Student: This site mixes exposed aromatic and aliphatic side chains with several glutamates. How does a binder cover the greasy patches while satisfying the charges beside them? The target is a gammaproteobacterial transcriptional repressor of glutathione detoxification, and the design is a 73-residue minibinder.

Target: MARSCNFDRQEKLILAMELFWRKGFAETSIADLVEHLGINRFSLYNSFGDKQSLYRECLRFYLDHFSFGTQEQLLHPQAGLVDILTYLARFVALQREQKYGCFMQNALMEKCLDDDCVQQECQRRFAQLQSTFTQVLTHSQSQGELSLSVQPEALAAFLVLQLQGIRVLGKAKEYTLLDNAFGVLSEYLKRLALTPLNPVDGE

Starting binder: MTKEESYHLAARVFLKQMRKEGVEIGLDIASDDLAEENSGRPSPTSYAYYLGLSPEEFRKAVREEAEEILKEE

The two are predicted to dock like this:
């Protein structure tokens, strides 16, 4: 009994995420949610609270369970600089396929100034992403692949910055501009390498 | 939740929405062309990219869930 309740609730969260992703927070009405989720208004409020509470939960659910699918190679203990280059090339290529942009970046741009919980969730994800890049870069240094003169935390912060620009240009469909900028980023990273790197797909 | 569980949860939601739009389960439901043409919903590939999932692995999960639905029905 309890098991099926949690299962159905998670499906409703994905449906709500779809609506918020497509329309944003402000343009998604309670009536839209009722219709799309296939539950009545009473059940919506009982299960999730108000629209703001539902939105916060959608963002957290996305970040906790979905947003790392394309990043899993960076979580491997042996990941190094070549894996960052592969990840970035894939990330750039993905921009042609992501119709509604990034859920977290959309939430940041719409709600960060109005909702401290959204701001805190985004700050936590940025810190996690910087930490992941830092660990990969530090591992590369330990393997003699990357100069010890590089400061891994600072380079990781730079990469987090680049991801945001890539998402913005992708959303704007500025693919030539994006490809040119990525070429510069890719060459910069390759020049930091102490060992030969094989180019990754999407160059 | 495990990676496999996340993929299958997303696949079940995807299939329920396709059925809601009138698409019959078992018509190459994992096909990108069928999904977009008939429902106005994102293709399986686009939907996977939404959620940060591998498109190939997501399409596999969709096919497996569709097979379970057909077996039960």
């Amino acid at each position: 009994m309890a098991r099926s309740c949690n299962f159905d609730r998670q499906e409703k969260l994905i449906l709500a995420m779809e609506l918020f992703w497509r329309k944003g927070f402000a343009e998604t009405s309670i009536a839209d949610l009722v219709e799309h989720l296939g539950i009545n208004r009473f059940s919506l409020y009982n299960s999730f609270g108000d629209k703001q509470s539902l939105y916060r939960e959608c963002l957290r659910f996305y970040l906790d369970h979905f947003s790392f699918g394309t990043q899993e190679q960076l979580l491997h203990p042996q990941a190094g600089l070549v894996d960052i280059l592969t990840y970035l090339a894939r990330f750039v290529a993905l921009q042609r396929e992501q119709k509604y942009g990034c859920f977290m970046q959309n939430a940041l741009m719409e709600k960060c100034l109005d909702d401290d919980c959204v701001q805190q969730e985004c700050q936590r994800r940025f810190a996690q992403l910087q930490s992941t890049f830092t660990q990969v870069l530090t591992h590369s240094q330990s393997q003699g692949e990357l100069s010890l003169s590089v400061q891994p935390e600072a380079l990781a912060a730079f990469l987090v910055l680049q991801l945001q620009g890539i998402r913005v240009l992708g959303k704007a469909k500025e693919y030539t501009l994006l490809d040119n900028a990525f070429g510069v980023l890719s060459e910069y990273l390759k020049r930091l390498a102490l060992t030969p790197l094989n180019p990754v797909d999407g160059e | 939740m495990t990676k496999e569980e996340s993929y299958h949860l997303a696949a079940r939601v995807f299939l329920k929405q396709m059925r809601k739009e009138g698409v019959e389960i078992g018509l190459d439901i994992a096909s990108d062309d069928l999904a977009e043409e008939n429902s106005g919903r994102p293709s399986p590939t686009s939907y996977a990219y939404y959620l940060g999932l591998s498109p190939e692995e997501f399409r596999k999960a969709v096919r497996e869930e569709a097979e379970e639905i057909l077996k039960e029905e």

Tutor: The structures and the effect of every swap are computed predictions, with nothing measured. Each step alters the binder and is compared with the baseline, the best design so far.

Student: What does Tyr50→Phe do?

Tutor: Predicted binding is improved, and Phe50 joins the baseline. The tyrosine lies against target Trp21 and Tyr100, the phenylalanine against Trp21 and Glu18. Shedding the hydroxyl may let the ring settle better, although binder Arg41 loses its salt bridge to target Glu18.

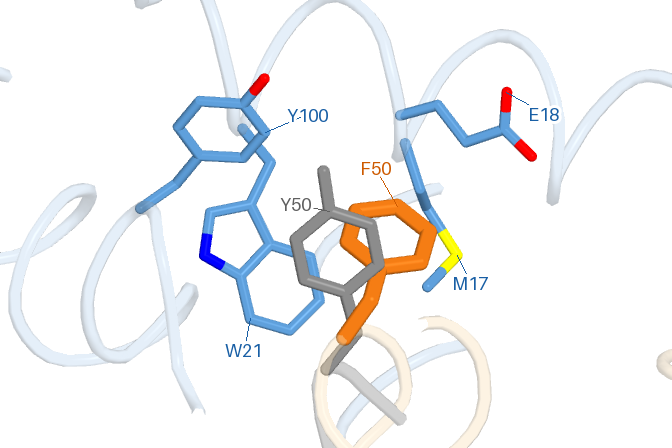
Tyr50→Phe, with the old side chain gray, the new one orange, and target Met17, Glu18, Trp21 and Tyr100 blue. Here and below, any dashes link polar atoms that lie close in one sampled model; the text goes by what most predictions agree on, which may be fewer bonds.

Student: And Phe50→His with Leu51→Val?

Tutor: The pair is predicted to bind far more weakly. His50 leaves target Glu18 and hydrogen-bonds to the backbone of Glu97 and Lys99, while Val51 keeps target Phe66 and adds Trp21. Both swaps remove hydrophobic surface, so either could be responsible.

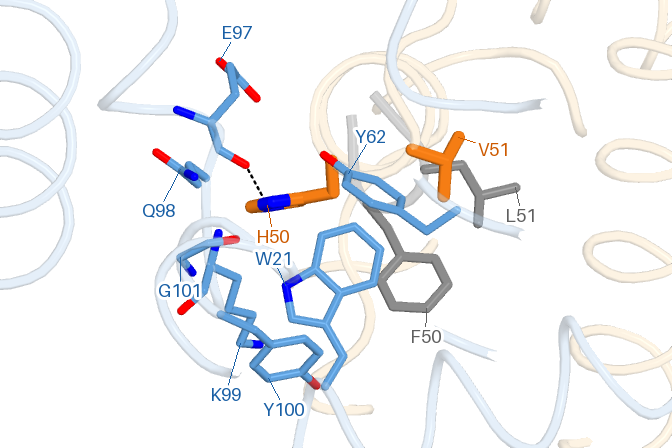
Phe50→His and Leu51→Val, with target Trp21, Tyr62, Glu97 and Lys99.

Student: What about Lys16→Arg?

Tutor: Predicted binding is reduced. Both residues form a salt bridge with target Glu11, but only lysine also packs against it here, and binder Lys3 loses touch with target Phe68. Keeping the charge is apparently not enough.

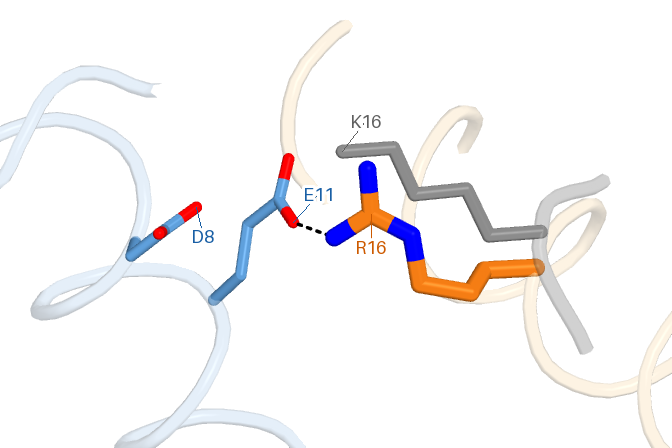
Lys16→Arg beside target Asp8 and Glu11.

Student: Leu51→Asp?

Tutor: Predicted binding falls sharply. Leucine rests on target Phe66, whereas aspartate hydrogen-bonds to Tyr62 in a shifted pose, and binder Leu53 also leaves Phe66. A carboxylate is probably costly to bury in this aromatic patch.

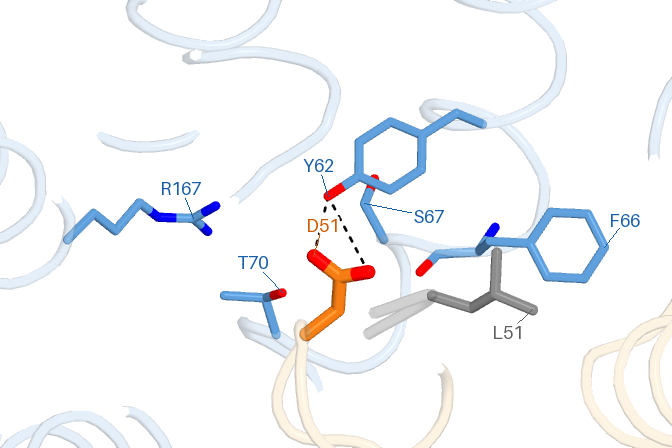
Leu51→Asp near target Tyr62 and Phe66, with the old binder laid onto the new pose.

Student: How do Gln17→Arg and Tyr49→Ala fare?

Tutor: Together they are predicted to bind more tightly, and both enter the baseline. Position 17 trades contact with target Leu15 for a salt bridge to Glu18. Ala49 still touches target Leu94 and Glu97, and restores the starting design's backbone hydrogen bond to Gln98. Charge pairing or reduced bulk could each help.

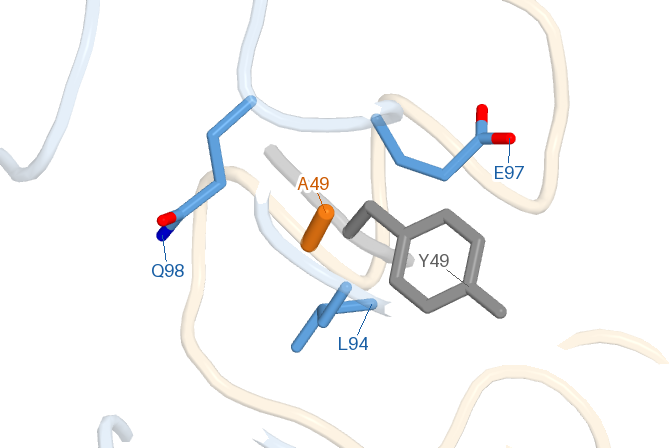
Tyr49→Ala against target Leu94, Glu97 and Gln98.

Student: Then Met1→Tyr with Ala49→Met?

Tutor: Predicted binding is greatly reduced. Tyr1 gives up target Phe61 and reaches Phe7 and Gln10, while Met49 adds packing against target Thr70 and Gln98. These extra contacts don't explain the drop.

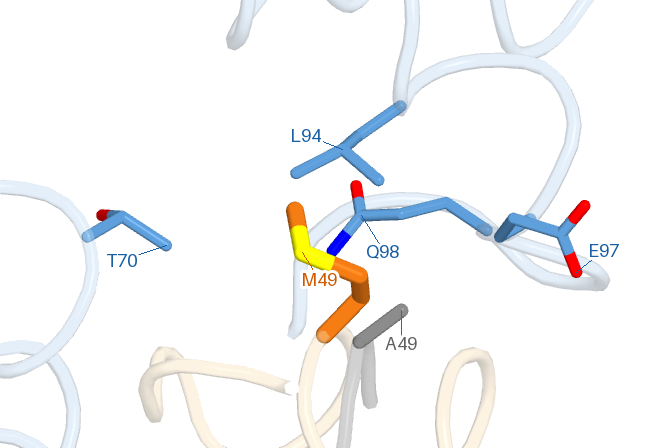
Ala49→Met among target Thr70, Leu94, Glu97 and Gln98.

Student: What happens with Gly26→Ser?

Tutor: It is predicted to bind more weakly. Neither residue makes lasting contact with the target, so the interface offers no clear reason. This binder loop may need glycine's backbone freedom.

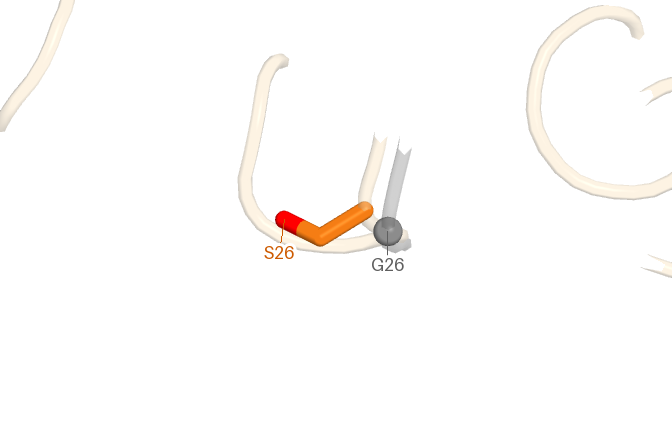
Gly26→Ser, with no target residue close enough to draw.

Student: Phe50→Val with Gly52→Ser?

Tutor: This step reduces predicted binding. The pose shifts, and position 50 moves from target Met17, Glu18 and Trp21 to Lys99 and Tyr100. Gly52's backbone hydrogen bonds with target Phe68 and Gly69 give way to a serine bond with Gln98. Losing either the ring or the backbone pairing could matter.

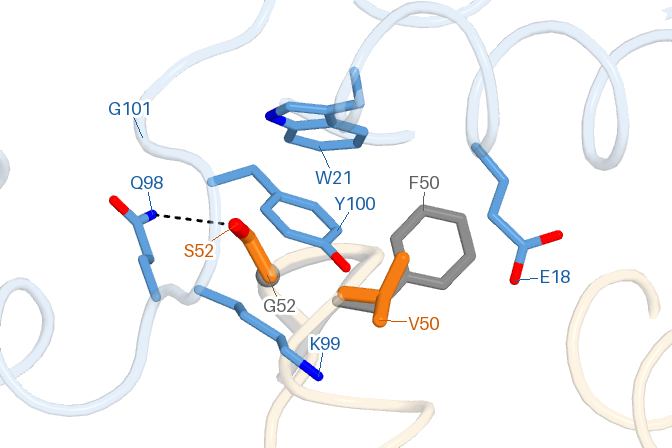
Phe50→Val and Gly52→Ser near target Trp21, Gln98 and Tyr100, with the old binder laid onto the new pose.

Student: And Phe50→Val with Leu53→Met?

Tutor: That design is predicted to bind much more weakly. Val50 keeps target Trp21 but loses Met17 and Glu18, and Met53 keeps target Phe66 but loses Phe68. Two patches seem less well covered, though their shares can't be separated.

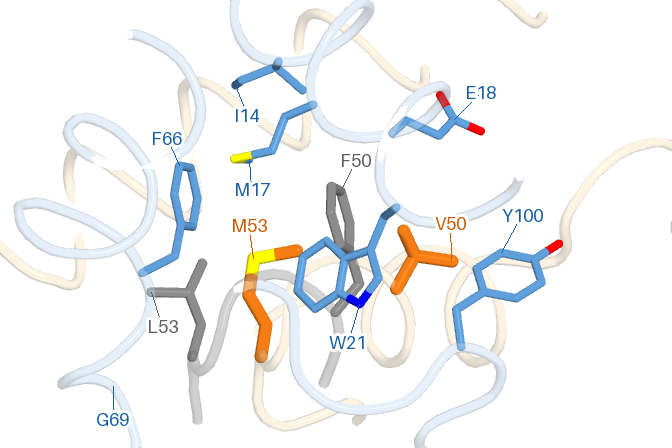
Phe50→Val and Leu53→Met, with target Met17, Trp21, Phe66 and Tyr100.

Student: What of Ala10→Tyr with Lys16→Arg?

Tutor: Predicted binding drops steeply. Alanine only grazes target Ile14 and Phe66, while tyrosine presses on both and on Phe61. Binder Ser6 loses its hydrogen bond to target His65, suggesting crowding. Arg16 keeps its contacts, but was unfavorable alone and may contribute.

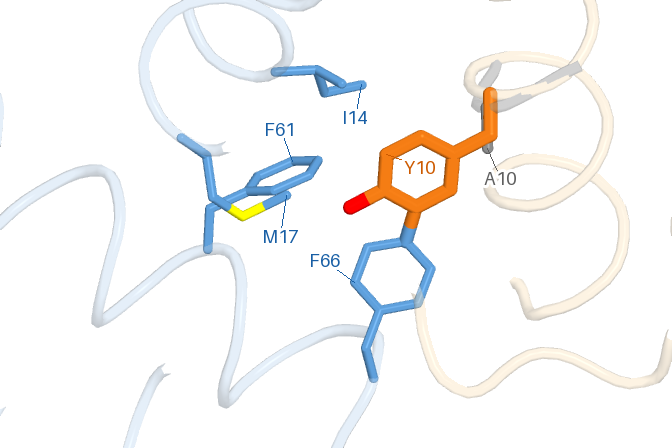
Ala10→Tyr among target Ile14, Met17, Phe61 and Phe66.

Student: His8→Gln?

Tutor: Predicted binding is essentially unchanged, and the baseline keeps histidine. Neither side chain steadily engages the target, which fits that result.

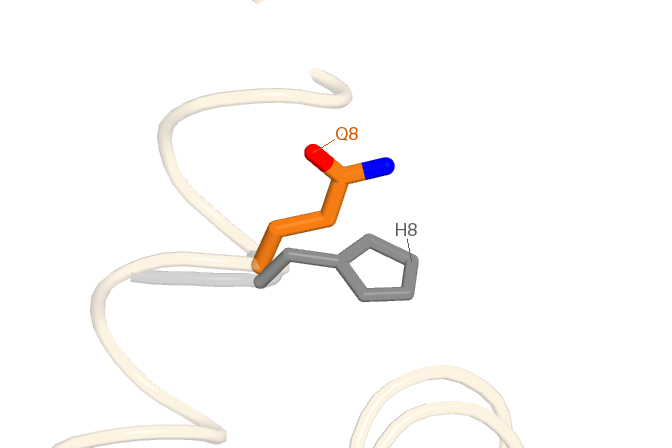
His8→Gln, with no target residue within drawing range.

Student: How about Ser43→Arg with Leu51→Trp?

Tutor: They are predicted to bind far more weakly. Arg43 turns a glancing contact with target Glu97 into a salt bridge. Trp51 spreads from target Phe66 onto Ile14, Met17, Glu18 and Trp21, but loses leucine's backbone hydrogen bond to Ser67. It may compete for space with binder Phe50, which slips off target Met17.

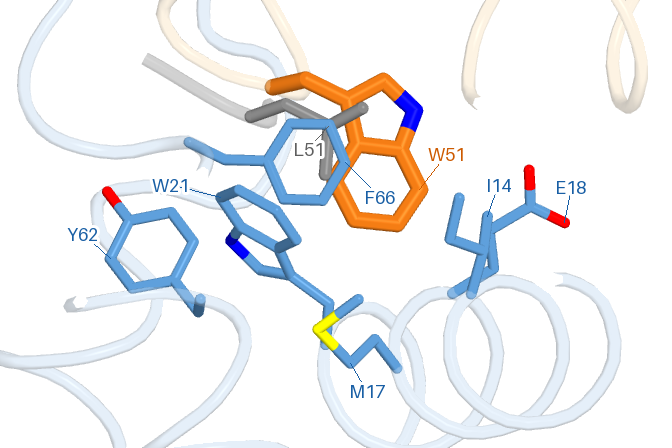
Leu51→Trp amid target Ile14, Met17, Glu18, Trp21 and Phe66.

Student: Lys3→Tyr?

Tutor: Predicted binding is greatly reduced. Tyrosine keeps lysine's contact with target Phe68 but cannot replace its salt bridge to Glu72, a likely cause. Binder Leu51 also loses its backbone bond to target Ser67.

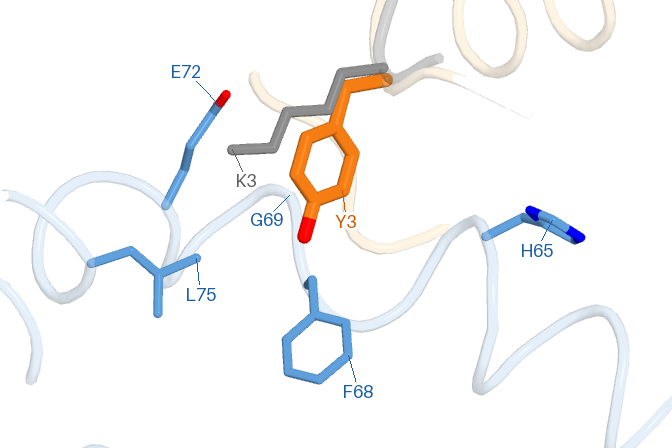
Lys3→Tyr near target Phe68 and Glu72.

Student: Ser6→Tyr together with Ala10→Tyr?

Tutor: Much weaker binding is predicted. Tyr6 packs against target Phe61, His65 and Phe68 but lacks serine's hydrogen bond to the His65 backbone, and Tyr10 meets target Ile14 and Met17. The pose shifts, suggesting this helix face has no room for two added rings.

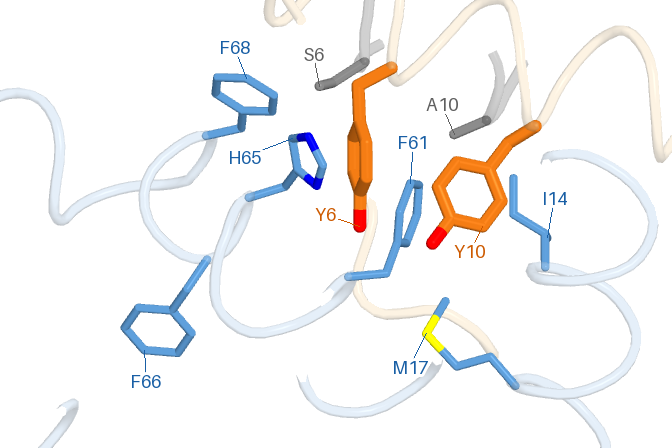
Ser6→Tyr and Ala10→Tyr, with target Ile14, Met17, Phe61, His65 and Phe68.

Student: What does Lys3→Phe give?

Tutor: It is predicted to bind more weakly. The ring touches target Phe68, Glu72 and Leu75, but the salt bridge is gone. As with tyrosine, packing seems not to make up for the charge.

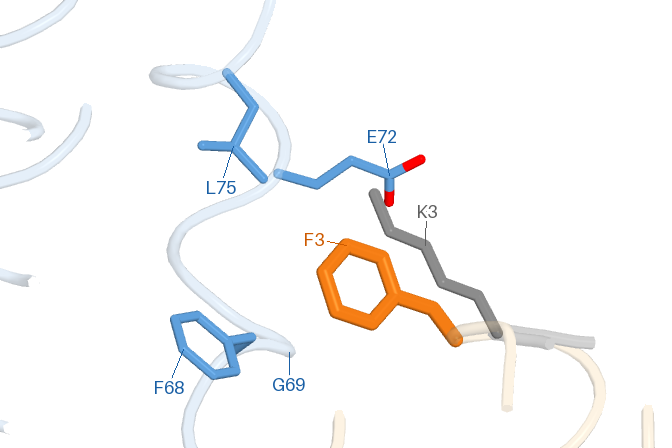
Lys3→Phe beside target Phe68, Glu72 and Leu75.

Student: Ser6→Leu with Tyr47→Phe?

Tutor: Predicted binding is reduced. Each swap removes a hydroxyl and its hydrogen bond: Ser6's to the target His65 backbone and Tyr47's to target Glu18. Either loss could account for it.

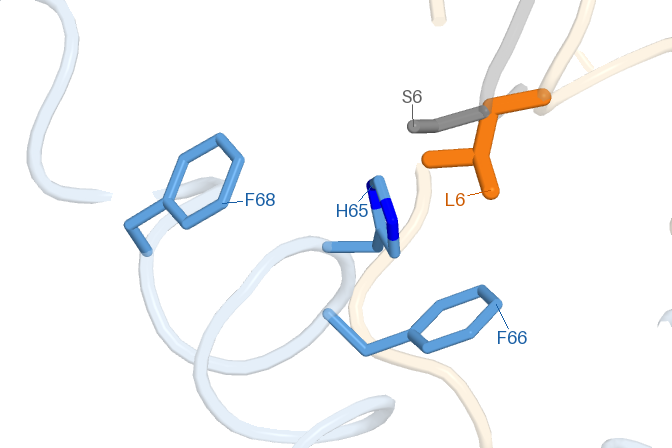
Ser6→Leu by target His65, Phe66 and Phe68.

Student: And Leu51→Thr?

Tutor: The predicted loss of binding is large. Threonine still touches target Phe66, but backbone hydrogen bonds vanish from binder positions 49, 51 and 52 to target Gln98, Ser67 and Gly69, respectively. A shorter, polar, beta-branched residue may hold this stretch out of register.

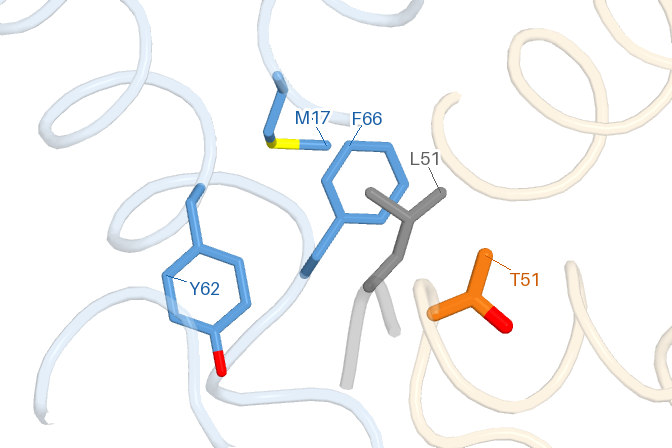
Leu51→Thr near target Met17, Tyr62 and Phe66.

Student: Tyr47→Phe with Phe50→Tyr?

Tutor: This pair is predicted to bind far more weakly. Phe47 touches target Glu18 without hydrogen-bonding to it, and Tyr50 leaves target Met17 and Trp21 to bond with Tyr100. That fits the earlier preference for Phe50, though both swaps may contribute.

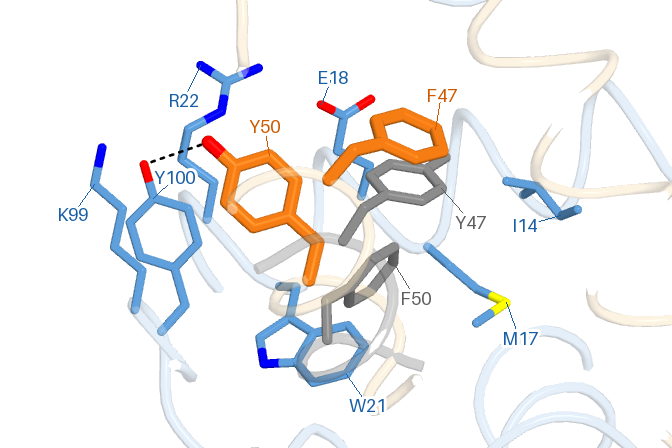
Tyr47→Phe and Phe50→Tyr, with target Met17, Glu18, Trp21 and Tyr100.

Student: Which design comes out best overall?

Tutor: The baseline carrying Tyr50→Phe, Gln17→Arg and Tyr49→Ala. It is predicted to bind far more tightly than the start, and its interface is modelled with confidence.

Final binder: MTKEESYHLAARVFLKRMRKEGVEIGLDIASDDLAEENSGRPSPTSYAAFLGLSPEEFRKAVREEAEEILKEE

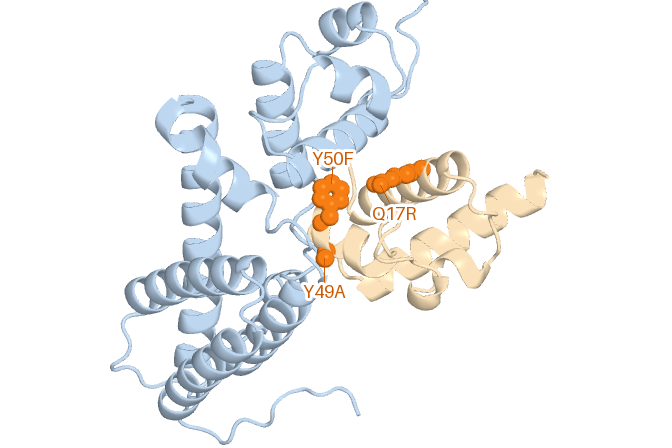
The final complex, with the target pale blue, the binder pale orange and side chains that differ from the start as orange spheres.

Student: So what does this target want from a binder?

Tutor: The predictions favor a hydrophobic center: Phe50 on target Met17 and Trp21, Leu51 on target Phe66, and Leu53 on target Phe66 and Phe68. The backbones of binder Leu51 and Gly52 pair with the target's loop from Ser67 to Gly69.

Around that center, they favor partners for the target's glutamates: Lys3 for Glu72, Lys16 for Glu11, and Arg17 and the Tyr47 hydroxyl for Glu18. Small residues appear to suit binder positions 6, 10 and 49. The evidence for those three, as for 17, 47, 52 and 53, comes only from paired swaps.

They disfavor polar residues at binder position 51, rings at 3, arginine at 16 and serine at 26. Added bulk where the surfaces already meet also looks unfavorable, even when it makes new contacts.